The target is a cytochrome c domain-containing protein, whose sequence here may be one domain of the whole: MNKKVVAVLALALAGAAVWWTQNRQDSSGTGEPIVQVAVPSSLSPMAEQGKAAFDANCASCHGPTGSGRDGLAPPLIHKIYEPSHHSDMAFTLAVRQGVRAHHWRFGNMAPVDGVSDTSIKAITSYIRELQRANGIQ
The starting binder is a nanobody, with residues numbered one by one along the chain: EVQLVESGGGLVQPGGSLRLSCTASGMISDNNIMGWYRQAPGNQRELAATIRSNGVTYYADSVKGRFTISRDKNTVYLQMNSLKPEDTAVYYCHLLVFGDDGDYSRYWGQGTQVTVSS

The two are predicted to dock like this:
């Protein structure tokens, strides 16, 4: 076995390991809300159903009011997710297909299994009502 | 570099009023949230109030109805009325700035002491 080939492979593996450890996202966030969300005094019936589905499927990462959680998931009650930039279908696609990590400090969002189309529409209604209460239209 | 310049703390009797101000300097995006946190001796830092760039406010229950947060572009104000001894704390200006890519940065002032004592 060629010692130079073994050395090159060992350096490549060591370099890949160093690259992987340096490129691993440090998600040592606090889990605290990223933004503060003004909660409306009442929700429509569809948004009430959406709140229940959001609590069961989404809130562990995004917070119960879509505030985001530091180190876990971005805020949903944020201008970047307003209707003109983030359609209702985009929420459906995020639930069904997940979201690849991009410039956020968070990792990929995995698909969320076991959520019906009706529940996704209700979840979206909940988020839109929270957005409107926070001046995001 | 973003810097926060705070003012307005002091000593006041119970029932009195103080007004804090904080100006953010440097390049910050329009998509930002300013606010005030406070830390009493022996306690964790806690949120008092925030205000979004669109003017929407949020108040902790402990200050709701007594404190009013407002802003003029990059200057945030906290009007504190009906002050109680339990409002005694160091008050920190806080700025949350979102980039176009959705990433965010937090900035803190050095803090200003508010003491409510008879």
């Amino acid at each position: 076995m060629n010692k130079k080939v073994v050395a090159v492979l060992a350096l490549a593996l060591a370099g890949a390991a160093v690259w992987w450890t340096q490129n691993r996202q440090d998600s040592s966030g606090t889990g605290e809300p990223i933004v503060q969300v003004a909660v409306p005094s009442s929700l429509s019936p569809m948004a009430e159903q959406g709140k229940a589905a959001f609590d069961a499927n989404c809130a562990s990462c995004h917070g119960p009011t879509g505030s985001g959680r530091d180190g876990l998931a971005p805020p949903l009650i944020h201008k970047i997710y307003e209707p003109s930039h983030h359609s209702d279908m985009a929420f459906t696609l995020a639930v069904r297909q997940g979201v690849r990590a991009h410039h956020w400090r968070f990792g990929n969002m995995a698909p969320v299994d076991g959520v019906s189309d009706t529940s996704i529409k209700a979840i979206t209604s909940y988020i839109r009502e929270l957005q409107r209460a926070n001046g995001i239209q | 570099e973003v810097q926060l310049v705070e003012s307005g703390g002091g000593l006041v009797q119970p029932g009195g009023s103080l007004r804090l101000s904080c100006t953010a300097s440097g390049m910050i995006s329009d998509n930002n949230i300013m606010g005030w946190y406070r830390q009493a001796p022996g306690n964790q830092r806690e949120l008092a109030a925030t205000i979004r760039s669109n003017g929407v406010t949020y108040y902790a229950d402990s200050v709701k109805g007594r404190f009013t947060i407002s802003r003029d572009k990059n200057t945030v104000y906290l009007q504190m009325n009906s002050l109680k001894p339990e409002d005694t704390a160091v008050y920190y200006c806080h700025l949350l700035v979102f980039g176009d890519d959705g990433d965010y940065s937090r900035y803190w002032g050095q803090g200003t002491q508010v003491t409510v004592s008879s």
Every structure and every verdict on binding below is computed from a predicted interface, not measured in a laboratory.

What happens in the first round, when L96I, D103Y and Y104R go together into CDR3, the nanobody's third binding loop? The triple swap is expected to be a much weaker binder, so the starting design remains the parent. There, L96 packs against the target's I34, D103 forms a salt bridge with R105, and Y104 packs on I34, W104, R105 and F106 while hydrogen-bonding to D70 and, through its backbone, to R105. The model finds no trustworthy placement for the variant, so its new contacts cannot be read. One likely factor is that arginine has neither tyrosine's ring nor its hydroxyl, but the three swaps are not separated.

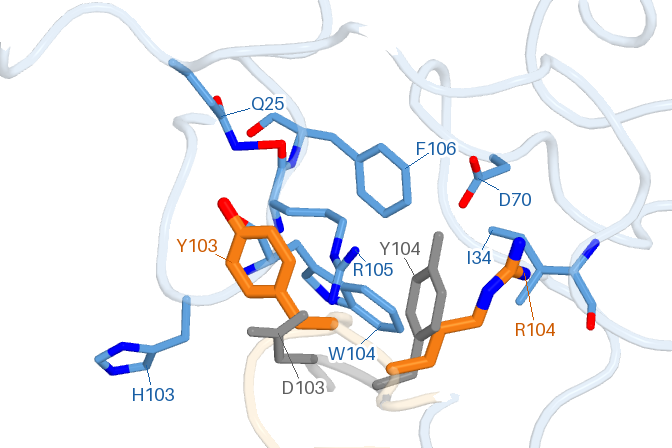
Close-up of D103Y and Y104R laid onto the earlier design's pose, with the old side chains gray, the new ones orange, and the target's residues, among them I34, D70 and R105, blue. Only one of the repeated predictions is pictured each time, with dashes for its possible hydrogen bonds; the text counts only contacts that most of the models share.

What if the round turns to the first two loops, with I33M in CDR1 and T50V and V56N in CDR2? Predicted affinity is much lower, and the parent stays as it was. In the parent, I33 packs on the target's V35, T50 on Q36, and V56 on N134. The variant has no reliable modelled pose to compare. V56N puts a polar group where a greasy one sat, which may hurt, yet the round cannot say which swap matters most.

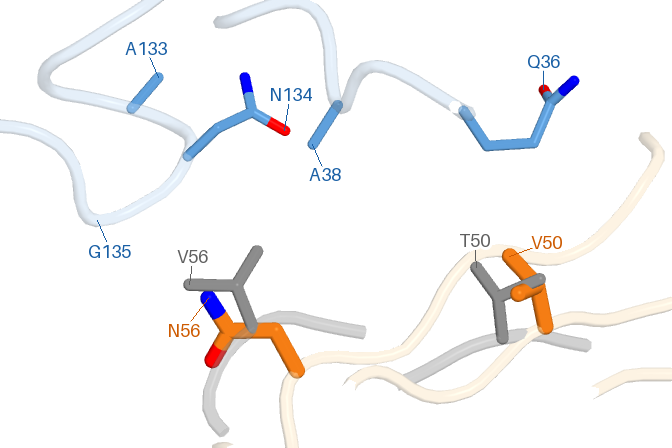
Close-up of T50V and V56N, with the target's Q36, A38, A133, N134 and G135 drawn.

How does the parent take N54A in CDR2 together with D101Q and Y104E in CDR3? This combination is expected to be a far weaker binder and is not kept. The side chain of N54 hydrogen-bonds to the backbone of the target's N134 and G135, D101 packs on H103, and Y104 makes the contacts described in the first round. None of these can be traced in the variant, whose docking is uncertain. Glutamate, like arginine, lacks tyrosine's ring and hydroxyl, a plausible contributor, though the loss is shared among three swaps.

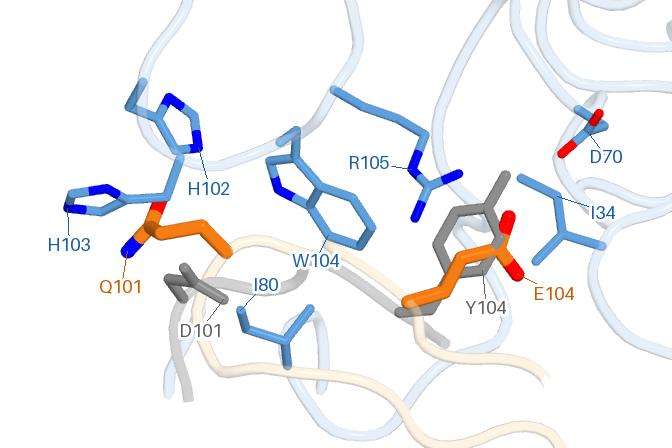
Close-up of D101Q and Y104E laid onto the earlier design's pose, with the target's I34, D70, H103 and R105 among the residues drawn.

And T57P and Y58F in CDR2, joined by G102L in CDR3? The trio is expected to be a stronger binder, and it becomes the new parent. Position 57 only grazes the target's A38 before and after. At 58, tyrosine packs on Q36, while phenylalanine packs on both Q36 and V37. G102 hardly meets the target, whereas L102 packs on P74, H78, I80 and Y81. Elsewhere, R52 now packs on N134, and the R106 side chain hydrogen-bonds to the backbone of I34. A greasy side chain where glycine had none probably helps, but the round does not isolate it.

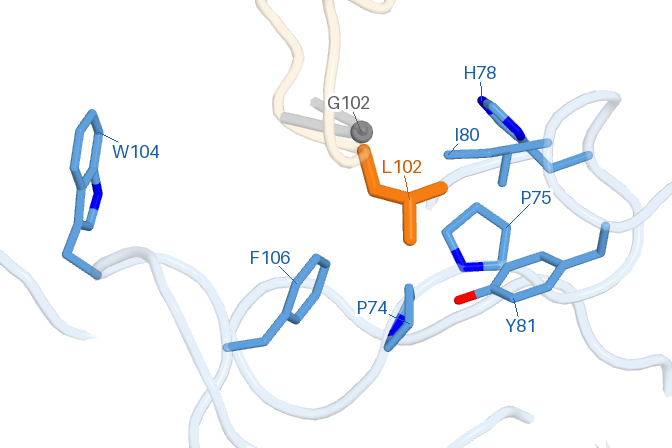
Close-up of G102L, with the target's P74, H78, I80 and Y81 among the residues drawn.

Does F98L, a single swap in CDR3, change much? Yes: predicted affinity is higher, and L98 joins the parent. F98 packs on the target's I34, V35, P75 and H78, while L98 keeps only V35. The hydrogen bond from N31 to H78 also goes, but the backbone of G99 gains one to the same histidine. The smaller leucine may let the loop settle differently; a simple tally of contacts would not foretell the gain.

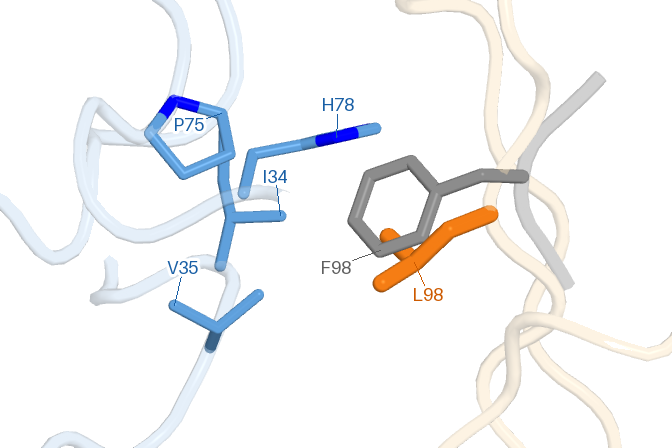
Close-up of F98L, with the target's I34, V35, P75 and H78 drawn.

What becomes of the parent under F58I in CDR2 with D100I and R106W in CDR3? It is expected to bind much more weakly, so all three are dropped. F58 packs on the target's Q36 and V37, D100 only brushes I80, and the side chain of R106 hydrogen-bonds to the backbone of P33 and I34. The model cannot settle on a pose for the variant. Tryptophan lacks arginine's charge and may not replace its polar contacts, but the blame could lie with any of the three.

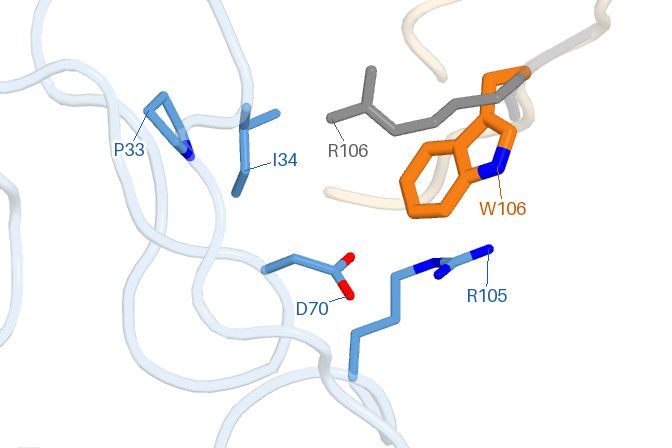
Close-up of R106W laid onto the earlier design's pose, with the target's P33, I34, D70 and R105 drawn.

Can CDR2 take V56L, which adds just one carbon to a greasy side chain? Predicted affinity is much lower, and V56 stays in the parent. Both valine and leucine pack on the target's N134. The visible change is next door: R52 loses its side-chain hydrogen bond to the backbone of I77 and its packing on N134. The bulkier leucine may disturb that neighbor.

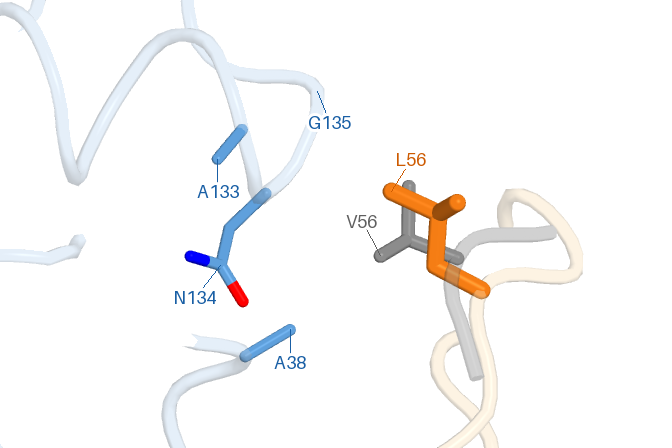
Close-up of V56L, with the target's A38, A133, N134 and G135 drawn.

What does Y104H do when tried alone in CDR3? It is expected to be a far weaker binder, and the parent is unchanged. Y104 packs on the target's I34, R105 and F106, hydrogen-bonds to D70, and makes a backbone hydrogen bond to R105. With histidine, no dependable pose emerges. Histidine has a ring, but a smaller one without the hydroxyl, which may be why it cannot stand in.

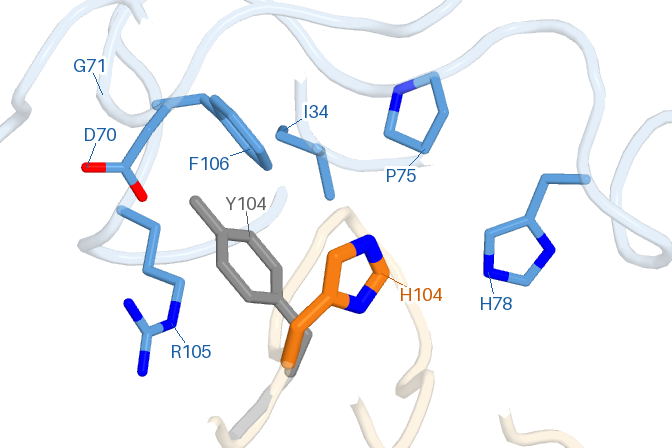
Close-up of Y104H laid onto the earlier design's pose, with the target's I34, D70, H78, R105 and F106 among the residues drawn.

And Y104R, now without the companions it had in the first round? The predicted binding is again much weaker, so tyrosine remains. The same contacts with the target's I34, D70, R105 and F106 are at stake, and the variant's placement is again too uncertain to read. This time the loss belongs to the one swap. Arginine is long and polar but has no aromatic ring, a likely handicap here.

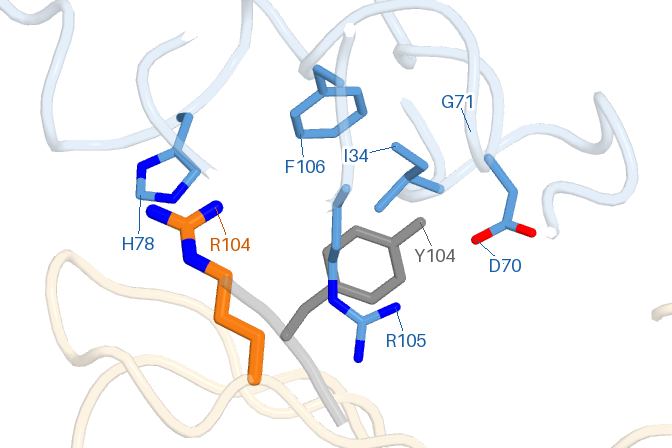
Close-up of Y104R laid onto the earlier design's pose, with the target's I34, D70, R105 and F106 among the residues drawn.

How does a round spread over all three loops fare, with N31T, T50W and D100I? It is expected to be a weaker binder, though not drastically so, and the parent holds. Position 31 touches the target only lightly with either residue, and so does position 100. T50 packs on Q36 and hydrogen-bonds to it; W50 loses that bond but spreads over Q36, V37 and A38. Meanwhile L96 loses its packing on I34. The large tryptophan may shift the binder slightly, but the swaps are not tested apart.

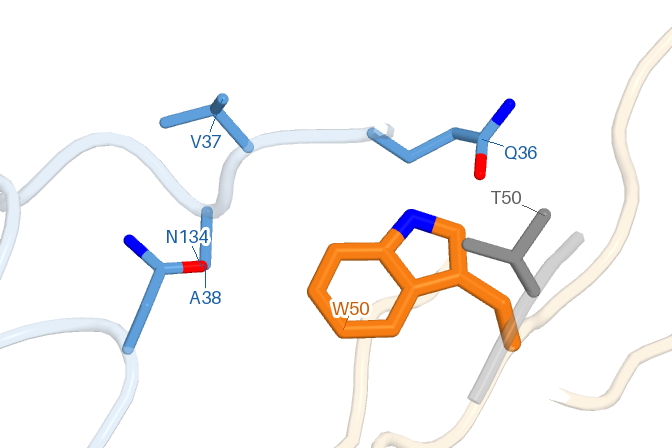
Close-up of T50W, with the target's Q36, V37, A38 and N134 drawn.

What about L96H, alone in CDR3? Predicted affinity is far lower, and L96 is retained. Leucine packs on the target's I34 and V35, a greasy pair. The histidine variant has no pose that can be relied on. A more polar side chain probably suits this greasy patch poorly.

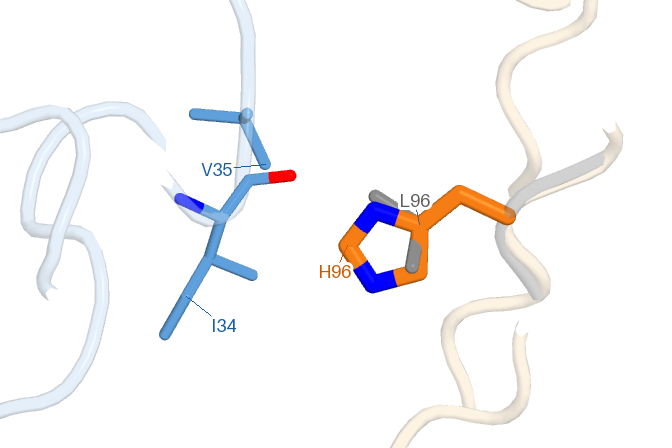
Close-up of L96H laid onto the earlier design's pose, with the target's I34 and V35 drawn.

Could Y104W do the job of the tyrosine in CDR3, since it too is aromatic? It is expected to be a much weaker binder, and the parent keeps Y104. The tyrosine's packing on the target's I34, R105 and F106 and its bond to D70 have no readable counterpart, because the modelled complex is not dependable. Tryptophan offers a ring, but it is bulkier and has no hydroxyl, so an aromatic face alone does not seem to be enough.

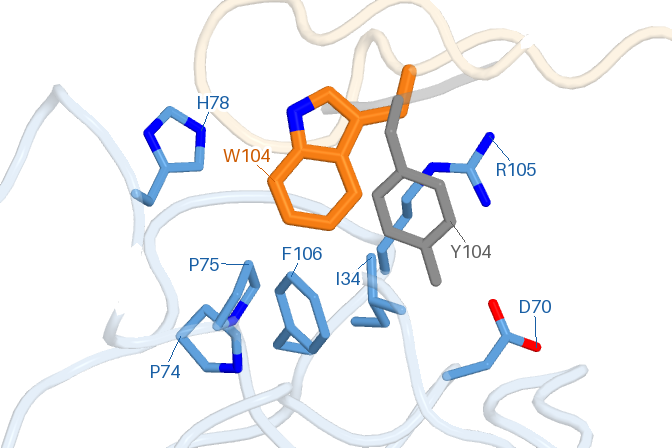
Close-up of Y104W laid onto the earlier design's pose, with the target's I34, D70, R105 and F106 among the residues drawn.

Is the leucine at 102 in CDR3 open to trimming, as in L102V? The shorter side chain gives a weaker predicted binder, and L102 stays. In the parent, L102 packs on the target's P74 and Y81. V102 still packs on P74 but trades Y81 for H103 and F106, and the backbone hydrogen bond from G99 to H78 disappears. Valine's smaller size may leave the Y81 side less well filled.

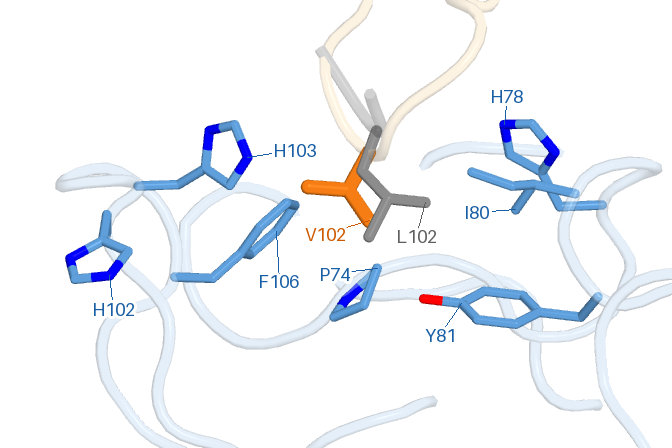
Close-up of L102V, with the target's P74, H78, Y81, H103 and F106 among the residues drawn.

What follows from P57F in CDR2 plus D101V and D103Y in CDR3? Predicted affinity falls a long way, so the parent carries on unaltered. Position 57 still only skims the target's A38, and position 101 moves from a light touch on H103 to one on I80. D103 gives up its packing on H103 and its salt bridge with R105, and Y103 finds no steady partner. R52's packing on N134, the G99 backbone bond to H78 and the R106 bond to the backbone of I34 are lost too. Removing a negative charge that faces an arginine is a likely part of the trouble, though not a proven one.

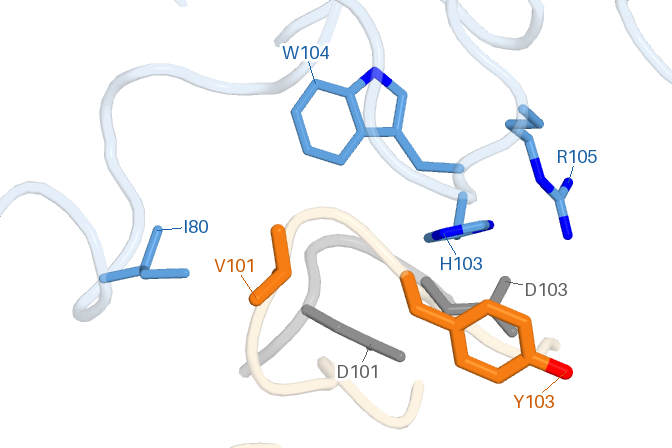
Close-up of D101V and D103Y, with the target's I80, H103, W104 and R105 drawn.

What if N54Q and F58L in CDR2 are paired with Y104I in CDR3? The result is expected to be a much weaker binder, and nothing is carried forward. The parent's N54 bonds to the backbone of the target's N134, F58 packs on Q36 and V37, and Y104 holds its usual contacts. No firm pose exists for the variant. Isoleucine is greasy but has neither ring nor hydroxyl, which fits the other results at 104, while the shares of N54Q and F58L stay unknown.

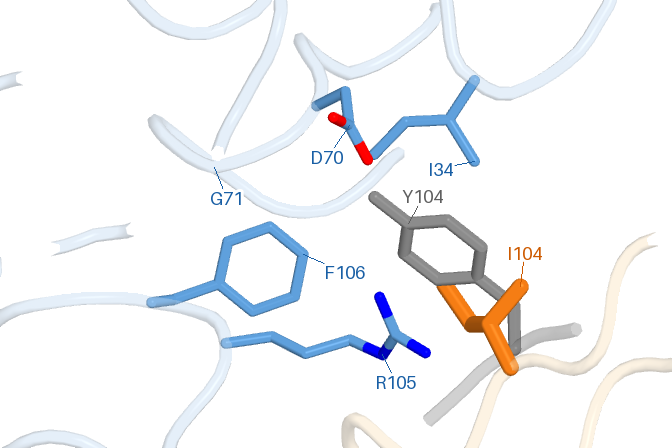
Close-up of Y104I laid onto the earlier design's pose, with the target's I34, D70, R105 and F106 among the residues drawn.

Do P57T and F58Y, which restore the starting residues in CDR2, work alongside L96F in CDR3? Predicted affinity is much lower, and the parent keeps P57, F58 and L96. Here P57 barely meets the target's A38, F58 packs on Q36 and V37, and L96 packs on I34 and V35. The variant's pose is too doubtful to show what replaces them. Phenylalanine may be too large for the spot leucine fills, but the combination leaves that open.

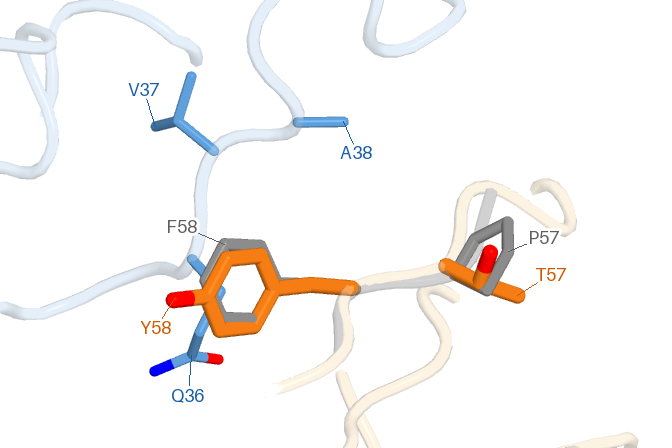
Close-up of P57T and F58Y laid onto the earlier design's pose, with the target's Q36, V37 and A38 drawn.

What does G99Q bring to the middle of CDR3? It is expected to be a stronger binder, and Q99 enters the parent. The backbone hydrogen bond to the target's H78 is the same with either residue, and the glutamine side chain has no listed contact of its own. The one gain is nearby, where D100 now packs on I80. That modest change does not fully explain the improvement.

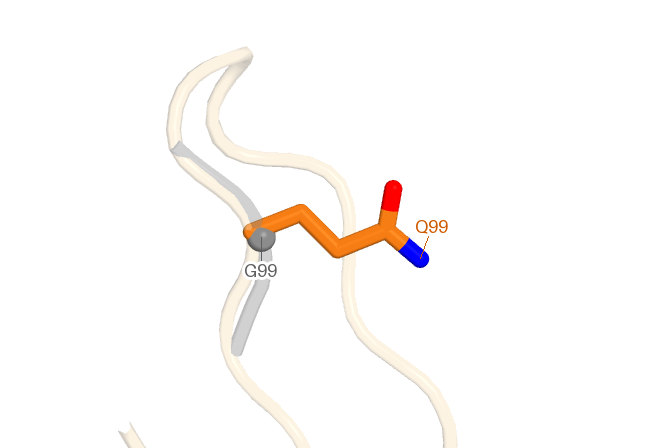
Close-up of G99Q, where no target residue is close enough to be drawn.

Which design stands as the overall best? It is the last parent, carrying T57P/Y58F/F98L/G99Q/G102L, and its predicted affinity is much higher than that of the starting nanobody: EVQLVESGGGLVQPGGSLRLSCTASGMISDNNIMGWYRQAPGNQRELAATIRSNGVPFYADSVKGRFTISRDKNTVYLQMNSLKPEDTAVYYCHLLVLQDDLDYSRYWGQGTQVTVSS

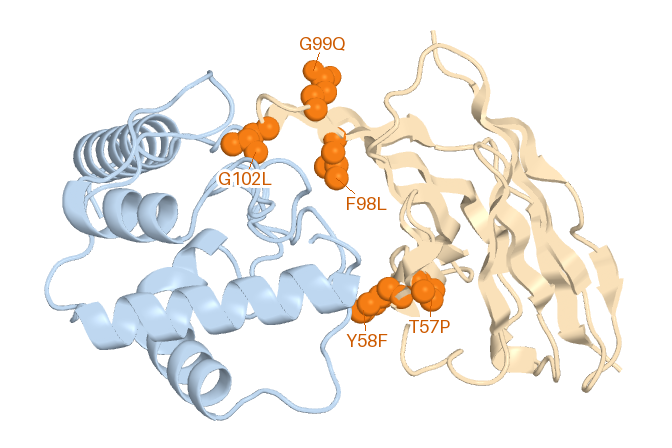
The whole final complex, with the target pale blue, the binder pale orange, and the side chains that differ from the start shown as orange spheres.

So what does this target want from a binder? The predictions favor a CDR3 built around Y104, set against the target's I34, D70 and R105. Histidine, arginine and tryptophan each fail there alone, and glutamate and isoleucine fail in combinations, so both ring and hydroxyl seem worth keeping. Beside it, an acid at 103 suits R105, though D103Y is only ever tried in company.

For the greasy surface, the predictions favor leucine at 96 and 98, near V35, and at 102, against P74, H78 and Y81. Histidine at 96 and valine at 102 are poorer when tested singly, while leucine at 98 beats the larger phenylalanine. Glutamine at 99 is preferred to glycine, for reasons the contacts leave unclear.

In CDR2, V56 is best left alone: even leucine is costly, perhaps through R52, whose side chain reaches the backbone of Q36 and I77. An aromatic residue at 58, against Q36 and V37, and asparagine at 54, bonding to the backbone of N134 and G135, look sensible, but their evidence comes only from combined swaps. What to avoid, then, is replacing Y104, putting a polar side chain at 96, or adding bulk at 56.